Editing a minibinder against a glycoside hydrolase

The target was a glycoside hydrolase family 25 protein from Escherichia coli.

Target sequence: WLRFGEIMRGSLSVSRWQERIDWQRVAKMRDNGIRLQFAFIKATEGEKLVDPYFSRNWQLSRENGLLRGAYHYFSPSVSASVQARLFLQTVDFSQGDFPAVLDVEERGKLSAKELRKRVSQWLKMVEKSTGKKPIIYSGAVFYHTNLAGYFNEYPWWVAHYYQRRPDNDGMAWRFWQHSDRGQVDGINGPVDFNVFNGTVEELQAFVDGIKETP

Starting binder: EKSIKKRKFREKYAGYIFELDREGILHVRKNPRRPPSQPEDEAIEEVLKFLKYHGYAENIRVRILR

Predicted structure:
Amino acid sequence: WLRFGEIMRGSLSVSRWQERIDWQRVAKMRDNGIRLQFAFIKATEGEKLVDPYFSRNWQLSRENGLLRGAYHYFSPSVSASVQARLFLQTVDFSQGDFPAVLDVEERGKLSAKELRKRVSQWLKMVEKSTGKKPIIYSGAVFYHTNLAGYFNEYPWWVAHYYQRRPDNDGMAWRFWQHSDRGQVDGINGPVDFNVFNGTVEELQAFVDGIKETP
Amino acid sequence: EKSIKKRKFREKYAGYIFELDREGILHVRKNPRRPPSQPEDEAIEEVLKFLKYHGYAENIRVRILR
Repeated sequence: WLRFGEIMRGSLSVSRWQERIDWQRVAKMRDNGIRLQFAFIKATEGEKLVDPYFSRNWQLSRENGLLRGAYHYFSPSVSASVQARLFLQTVDFSQGDFPAVLDVEERGKLSAKELRKRVSQWLKMVEKSTGKKPIIYSGAVFYHTNLAGYFNEYPWWVAHYYQRRPDNDGMAWRFWQHSDRGQVDGINGPVDFNVFNGTVEELQAFVDGIKETP
Repeated sequence: EKSIKKRKFREKYAGYIFELDREGILHVRKNPRRPPSQPEDEAIEEVLKFLKYHGYAENIRVRILR
């Protein structure tokens, strides 16, 4: 259940598919008086891909007053450690940045158990390097099928559309991608919209890495 | 037949795009941005299992868009 007066911690997520973004226009946009608060930005994918817009999006989002996070698109067909190293070599985290995000949308030829082993390897390696538990992004179906019950210590960013709330099967979620058809000034074409599950104070605590209990 | 409210659904899954309309038809097409990562029938089965578990509709008909 999303209400305009309660969508104060809204955000977008972007990659090369949005091409060149006018971040000044993004930052100035208001929807019913509410501005976008943060952006998740694609950094890497698999073992070799660095998103060609990452460096620009990373720099300009922060310069225009948005909180920022970086995500890696997980490939089930390649080594988790190789992927984690590519991500860590690509993203220069600063104080005030979100924890790393692992985007898990594919199982490939792996069993769910094999996938979970590789996902766990990526998460542990990145947590060790960054000092913060990464966020797991996954669709509701994918998480239910492959991940549920095994990663409760990691914040969940659920993708689930058209609902008043995520069908989360009782599991906690911290971010919700509720639309992939958003329109944002300064971006051509549709954009993913997300919301943080909490207050402004809780969002700041999350970004600062302060441990939160249920 | 109309005792259960049909819910809409949309998800990108395994290189496919799934959309359940209010008529109870689950539309399936390839995601133009991601190659398939699982067999189509496997992906459909997993989505249908989720939709049944959460009570989206009693009878879901599948339409594959080539």

All structures and changes in binding described here were predicted by computer, and none was measured experimentally.

1. The edit E11I gave a better predicted binder than the starting design. Glu11, in the binder's first strand, had lain against the target's Gly139 and Val141 and hydrogen-bonded to the backbone of Ala140 and Val141. Isoleucine gave up that bonding but made nonpolar contact with all of these residues. This greasy patch probably suited a branched hydrocarbon better than a carboxylate, which is costly to take out of water. The edit was kept.

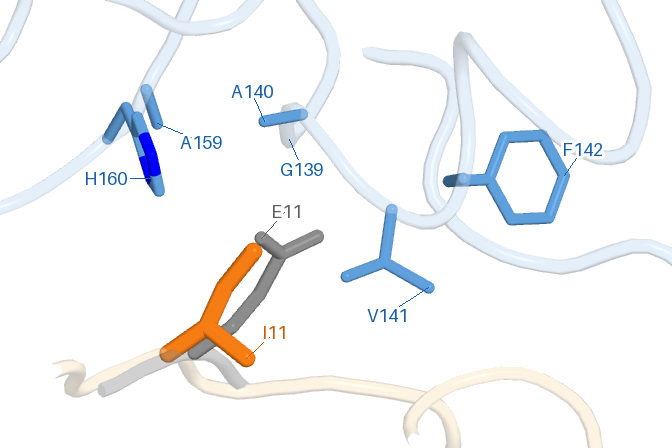
E11I is shown near the target's Gly139, Ala140 and Val141, with the old side chain gray, the new one orange and target residues blue. These views use one predicted model apiece and draw its polar contacts as dashes; only those that persist from model to model count as bonds in the text.

2. Together, S37Y and Y56Q made a poorer predicted binder, and both were dropped. In a binder loop, Tyr37 retained serine's contact with the target's Glu106 and added a hydrogen bond to the Glu105 backbone. In another loop, Tyr56 had hydrogen-bonded to the target's His160 and Asp167 and rested against Gln163, whereas glutamine found no lasting partner. The binder's Glu42 and Glu46 also lost their salt bridges to the target's Arg107. Removing Tyr56 was a plausible cause, but neither edit was tried alone.

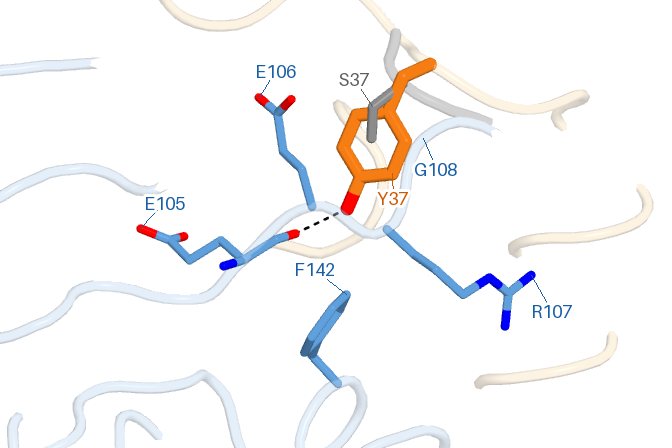
S37Y is shown with the target's Glu105, Glu106 and Arg107.

3. Predicted binding stayed about the same with E19D and E42D, so the best design so far stood. Glu19, in the binder's second strand, had formed a salt bridge with the target's Arg181, and Glu42, in the helix, with Arg107. The aspartates, each a carbon shorter, held neither. These bridges seemed dispensable, although shifted contacts along the binder's first strand may have offset their loss.

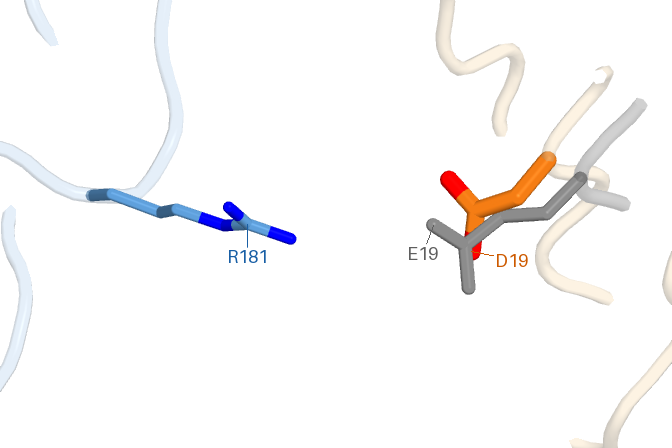
E19D is shown beside the target's Arg181.

4. With H54Y, the design became a better predicted binder. His54, in the binder's helix, had touched the target's Asp167 and hydrogen-bonded to Asp169. Tyrosine did the same and also bonded to the Asp169 backbone, while the binder's neighboring Tyr53 regained a hydrogen bond to Asp169. The longer, hydroxyl-tipped ring apparently fitted this acidic loop more fully. Tyr54 was carried forward with Ile11.

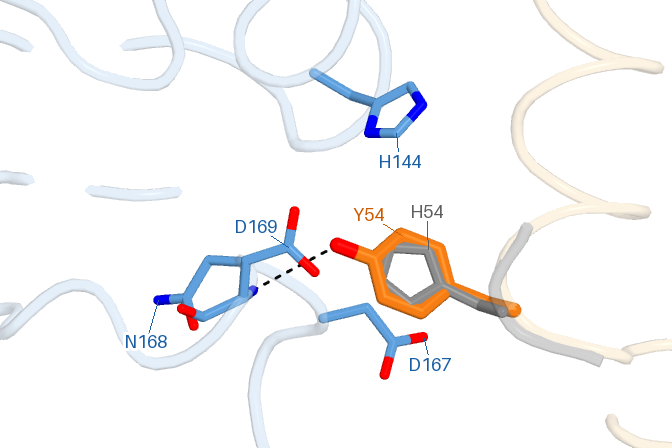
H54Y is shown with the target's Asp167, Asn168 and Asp169.

5. A poorer predicted binder came from Y53K, which was discarded. The binder's Tyr53 had leaned on the target's His144 and Asp169, hydrogen-bonding to the latter. Lysine still reached His144 and formed a salt bridge with Asp169. Evidently, pairing charges through a flexible chain did not replace the broad, rigid surface of the ring.

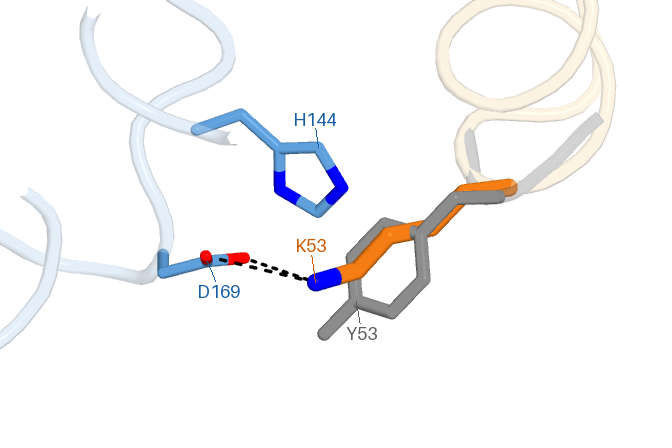
Y53K is shown with the target's His144 and Asp169.

6. The pair R10L and Q38S yielded a poorer predicted binder and was set aside. Arg10, in the binder's first strand, had stretched along the target's Tyr161 and Tyr162 to a salt bridge with Asp180, despite the like charge of Arg181 nearby. Leucine kept only the tyrosine contacts. The binder's loop residue Gln38 had merely grazed the target's Arg107, and serine made no stable contact. Arg10 seemed the greater loss, though the trial could not separate the edits.

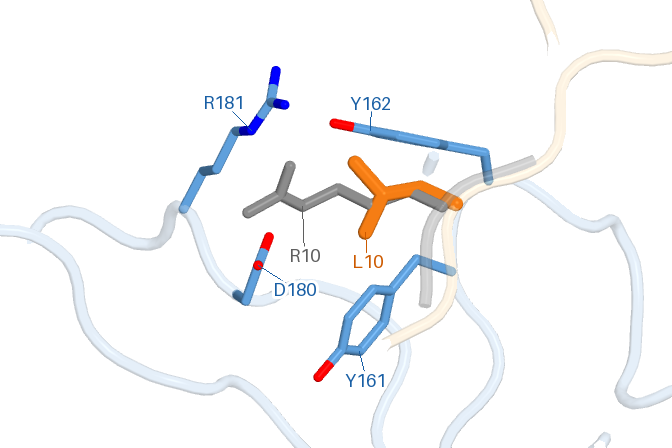
R10L is shown with the target's Tyr161, Tyr162, Asp180 and Arg181.

7. F9H was neither a better nor a poorer predicted binder, and Phe9 stayed. In the binder's first strand, phenylalanine had sat against the target's Val141 and His160. Histidine left Val141 and hydrogen-bonded to His160 and Gln163, while the binder's Arg7 lost its bonds to the target's Gln163 and Asp167. The gains and losses appeared to cancel at this border between nonpolar and polar surface.

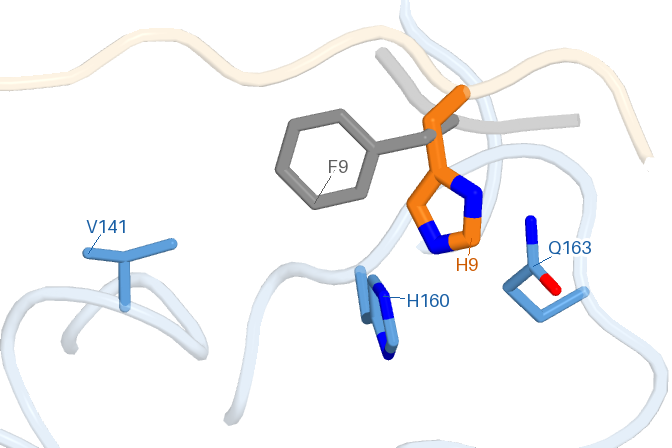
F9H is shown with the target's Val141, His160 and Gln163.

8. Combining E42R with F50H produced a far poorer predicted binder, and neither was retained. Arg42 replaced the binder's salt bridge to the target's Arg107 with a like charge. Further along the helix, Phe50 had nestled among the target's Ala140, Val141, His144 and His160. Histidine lost His160 but hydrogen-bonded to His144 and Asp167. Losing the bridge had been tolerated in trial 3, so repulsion, a more polar ring in a largely nonpolar site, or both were likelier explanations.

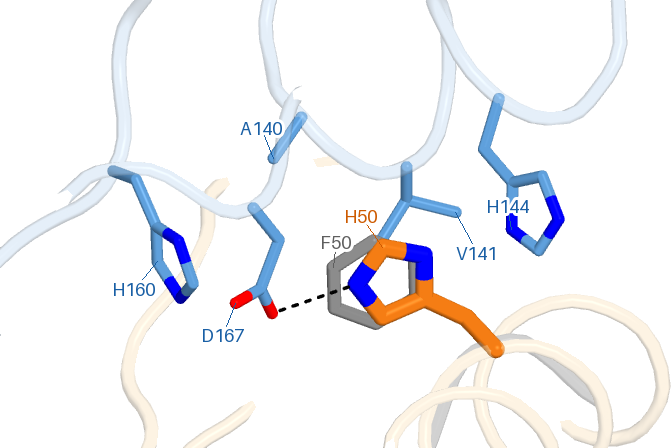
F50H is shown with the target's Ala140, Val141, His144, His160 and Asp167.

9. The design carrying Y54K was a far poorer predicted binder, so Tyr54 remained. Lysine formed salt bridges with the target's Asp167 and Asp169, but tyrosine's hydrogen bond to the Asp169 backbone vanished, as did the contacts between the binder's Tyr53 and that aspartate. As in trial 5, an acidic site did not reward lysine. A hydrogen-bonding ring, whether histidine or tyrosine, probably held this end of the helix in place better.

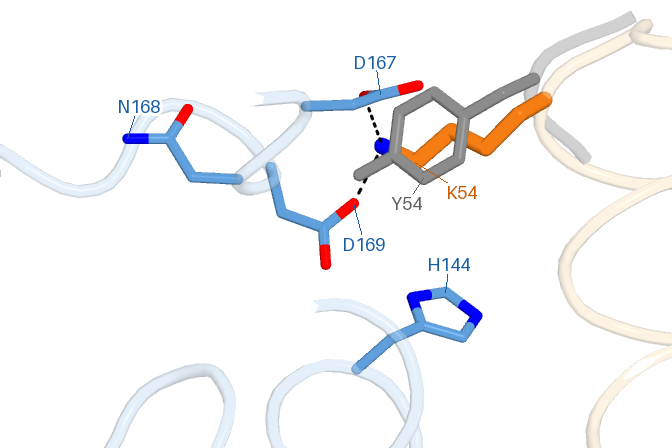
Y54K is shown with the target's Asp167, Asn168 and Asp169.

10. E46R and Y54P, both in the binder's helix, left a far poorer predicted binder and were rejected. Arg46 kept glutamate's contact with the target's Thr145 but lost the salt bridge to Arg107. Pro54 only brushed the target's Asp167 and made none of tyrosine's hydrogen bonds to Asp169. Proline also lacks the backbone NH that a helix relies on, so it may have distorted the fold, although Arg46 could have contributed to the decline.

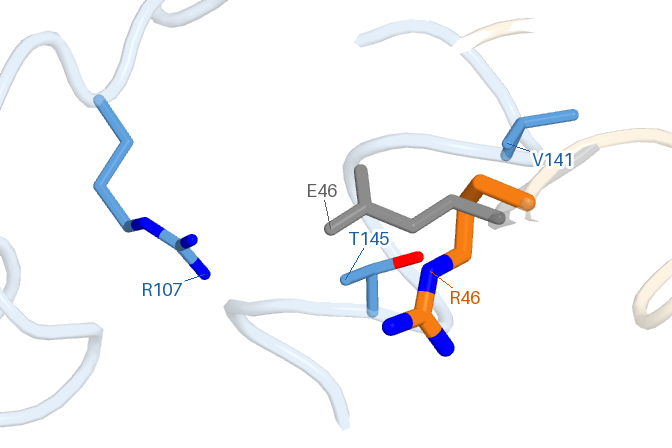
E46R is shown with the target's Arg107, Val141 and Thr145.

11. Little changed in predicted binding with E46Q, and it was not adopted. The binder's Gln46 still met the target's Thr145 but, being neutral, could not form a salt bridge with Arg107. That bridge therefore seemed to contribute little, and its loss alone was unlikely to explain trial 10.

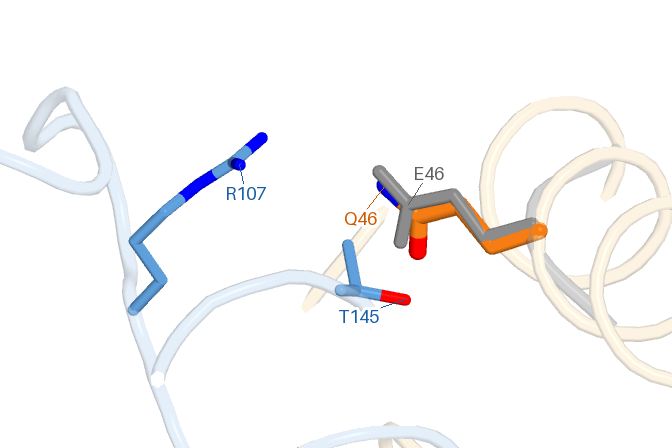
E46Q is shown with the target's Arg107 and Thr145.

12. Y13L and V47T together gave a better predicted binder. In the binder's first strand, leucine lay against the target's Val141 and Phe142, just as tyrosine had. In the helix, Thr47 touched Val141 more lightly than valine had, and the binder's Ile11 slipped away from the target's Ala140. The contacts did not explain the gain, and neither edit could be credited alone. Both joined Ile11 and Tyr54 in the best design so far.

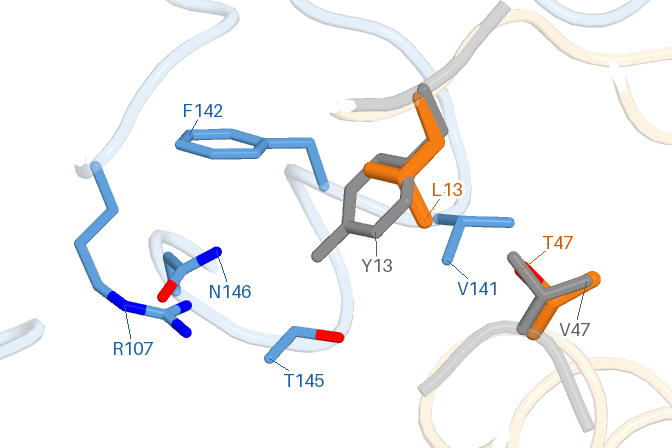
Y13L and V47T are shown near the target's Val141, Phe142 and Thr145.

13. A far poorer predicted binder resulted from I11F with Y56R, and both were abandoned. The binder's Phe11 contacted the target's Val141 as isoleucine had, though its bulk may have displaced the binder's Phe9, which lost that contact. Arg56 formed a salt bridge with the target's Asp167 but surrendered tyrosine's contacts with His160 and Gln163. This echoed trial 2 in suggesting that Tyr56 mattered, again with a second edit clouding the inference.

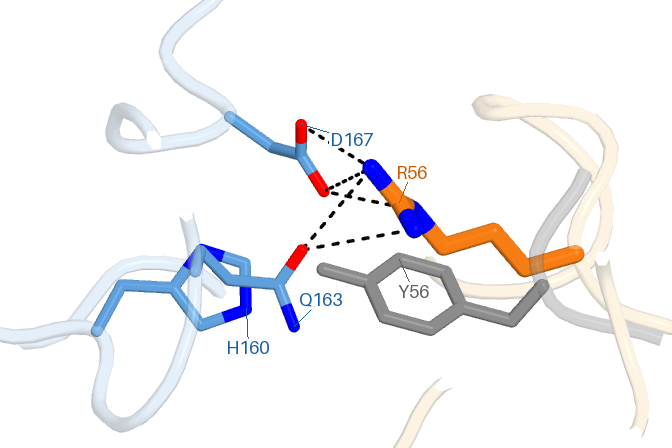
Y56R is shown with the target's His160, Gln163 and Asp167.

14. With R34M and T47F, the design was a far poorer predicted binder, and the edits went no further. The binder's loop residue Arg34, although near the target's positive Lys42, had formed salt bridges with Glu45 and Glu106 and a hydrogen bond with Tyr73. The variant could not be placed reliably on the target, so its contacts were unknown. Methionine could not have supplied those salt bridges, and phenylalanine might have crowded the space between the binder's helix and the target's Val141. Either could have been responsible.

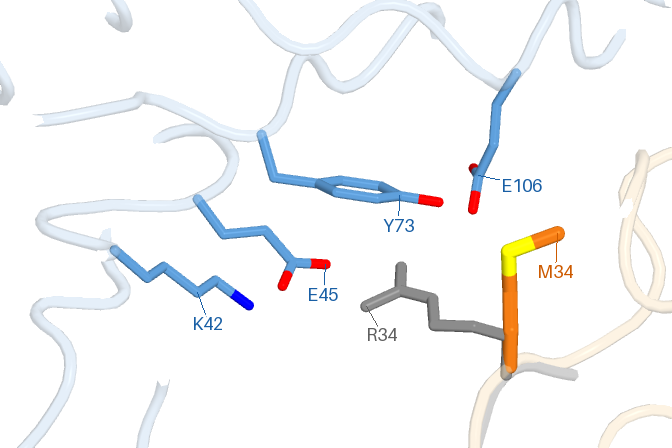
R34M is shown with the target's Lys42, Glu45, Tyr73 and Glu106, with the variant laid onto the earlier design's pose.

15. R33Q left predicted binding essentially level and was not kept. Arg33, in a binder loop, had rested against the target's Trp17, and glutamine did likewise. The positive charge appeared unnecessary for this contact.

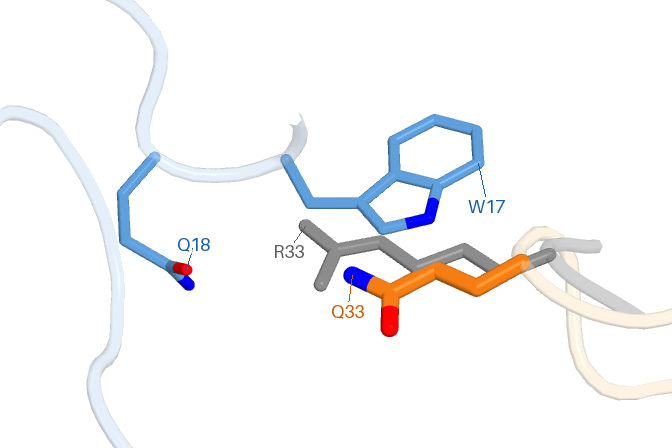
R33Q is shown with the target's Trp17 and Gln18.

16. The variant R33L was a comparable predicted binder, and Arg33 again stayed. Leucine also lay against the target's Trp17. Since charged, polar and nonpolar side chains fared alike, this binder position seemed to have little chemical preference.

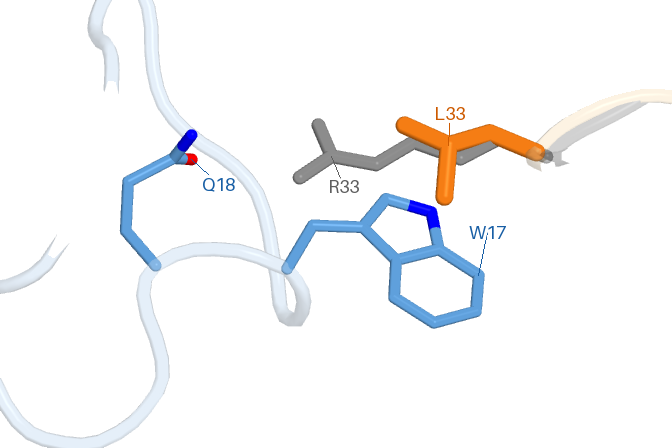
R33L is shown with the target's Trp17 and Gln18.

17. L13N made a far poorer predicted binder and was discarded. The binder's Leu13 had covered the target's Val141 and Phe142, which asparagine only skimmed. Across the interface, the binder's Tyr54 lost hydrogen bonds to the target's Asp169 and the Asn168 backbone. Asparagine is close to leucine in shape, so its polarity was the likely problem. Both leucine and the original tyrosine had offered this patch a substantial nonpolar surface.

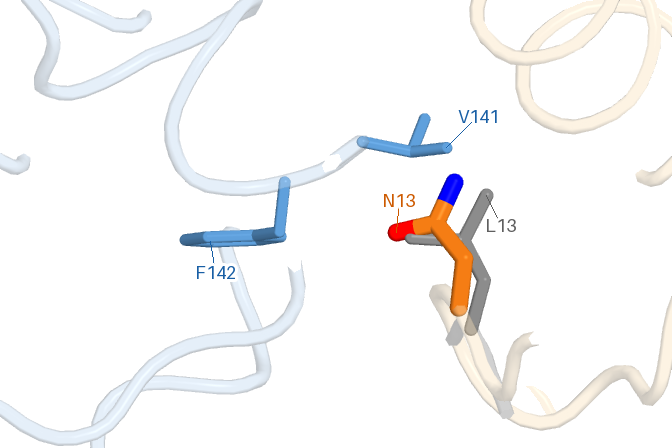
L13N is shown with the target's Val141 and Phe142.

The best design overall came from trial 12 and carried E11I, Y13L, V47T and H54Y. It was a far better predicted binder than the starting design, and its interface was modelled with confidence.

Final binder: EKSIKKRKFRIKLAGYIFELDREGILHVRKNPRRPPSQPEDEAIEETLKFLKYYGYAENIRVRILR

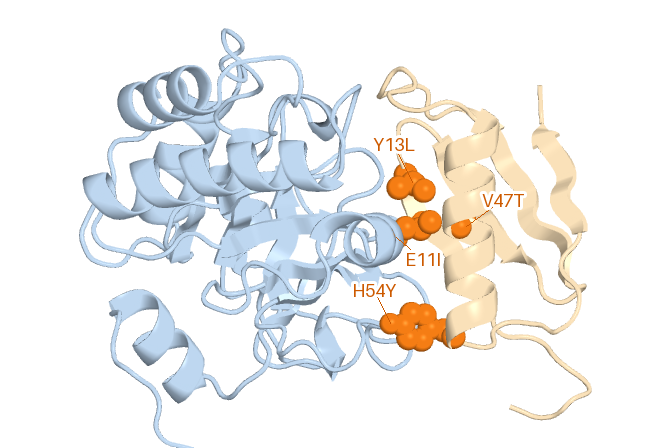
The whole final complex is shown with the target pale blue, the binder pale orange and the side chains that differ from the start as orange spheres.

The predictions favored a binder that covered the target's Val141 and Phe142 with nonpolar side chains, here Ile11 and Leu13, and offered the acidic Asp167–Asp169 loop hydrogen-bonding rings, here Tyr53 and Tyr54. Less certainly, since the evidence came from paired edits, they favored keeping the binder's Phe50 and Tyr56 near the target's His160, Arg10 beside Asp180, and Arg34 beside Glu45 and Glu106. Thr47 was favored only in company with Leu13.

Binder positions 9 and 33 tolerated the replacements tried, and the salt bridges from positions 19, 42 and 46 appeared expendable. The predictions argued most clearly against a small polar residue at position 13 and against lysine at 53 or 54, even though it formed salt bridges. More tentatively, they argued against proline at 54, positive charges facing the target's Arg107, and bulky rings at 11 or 47.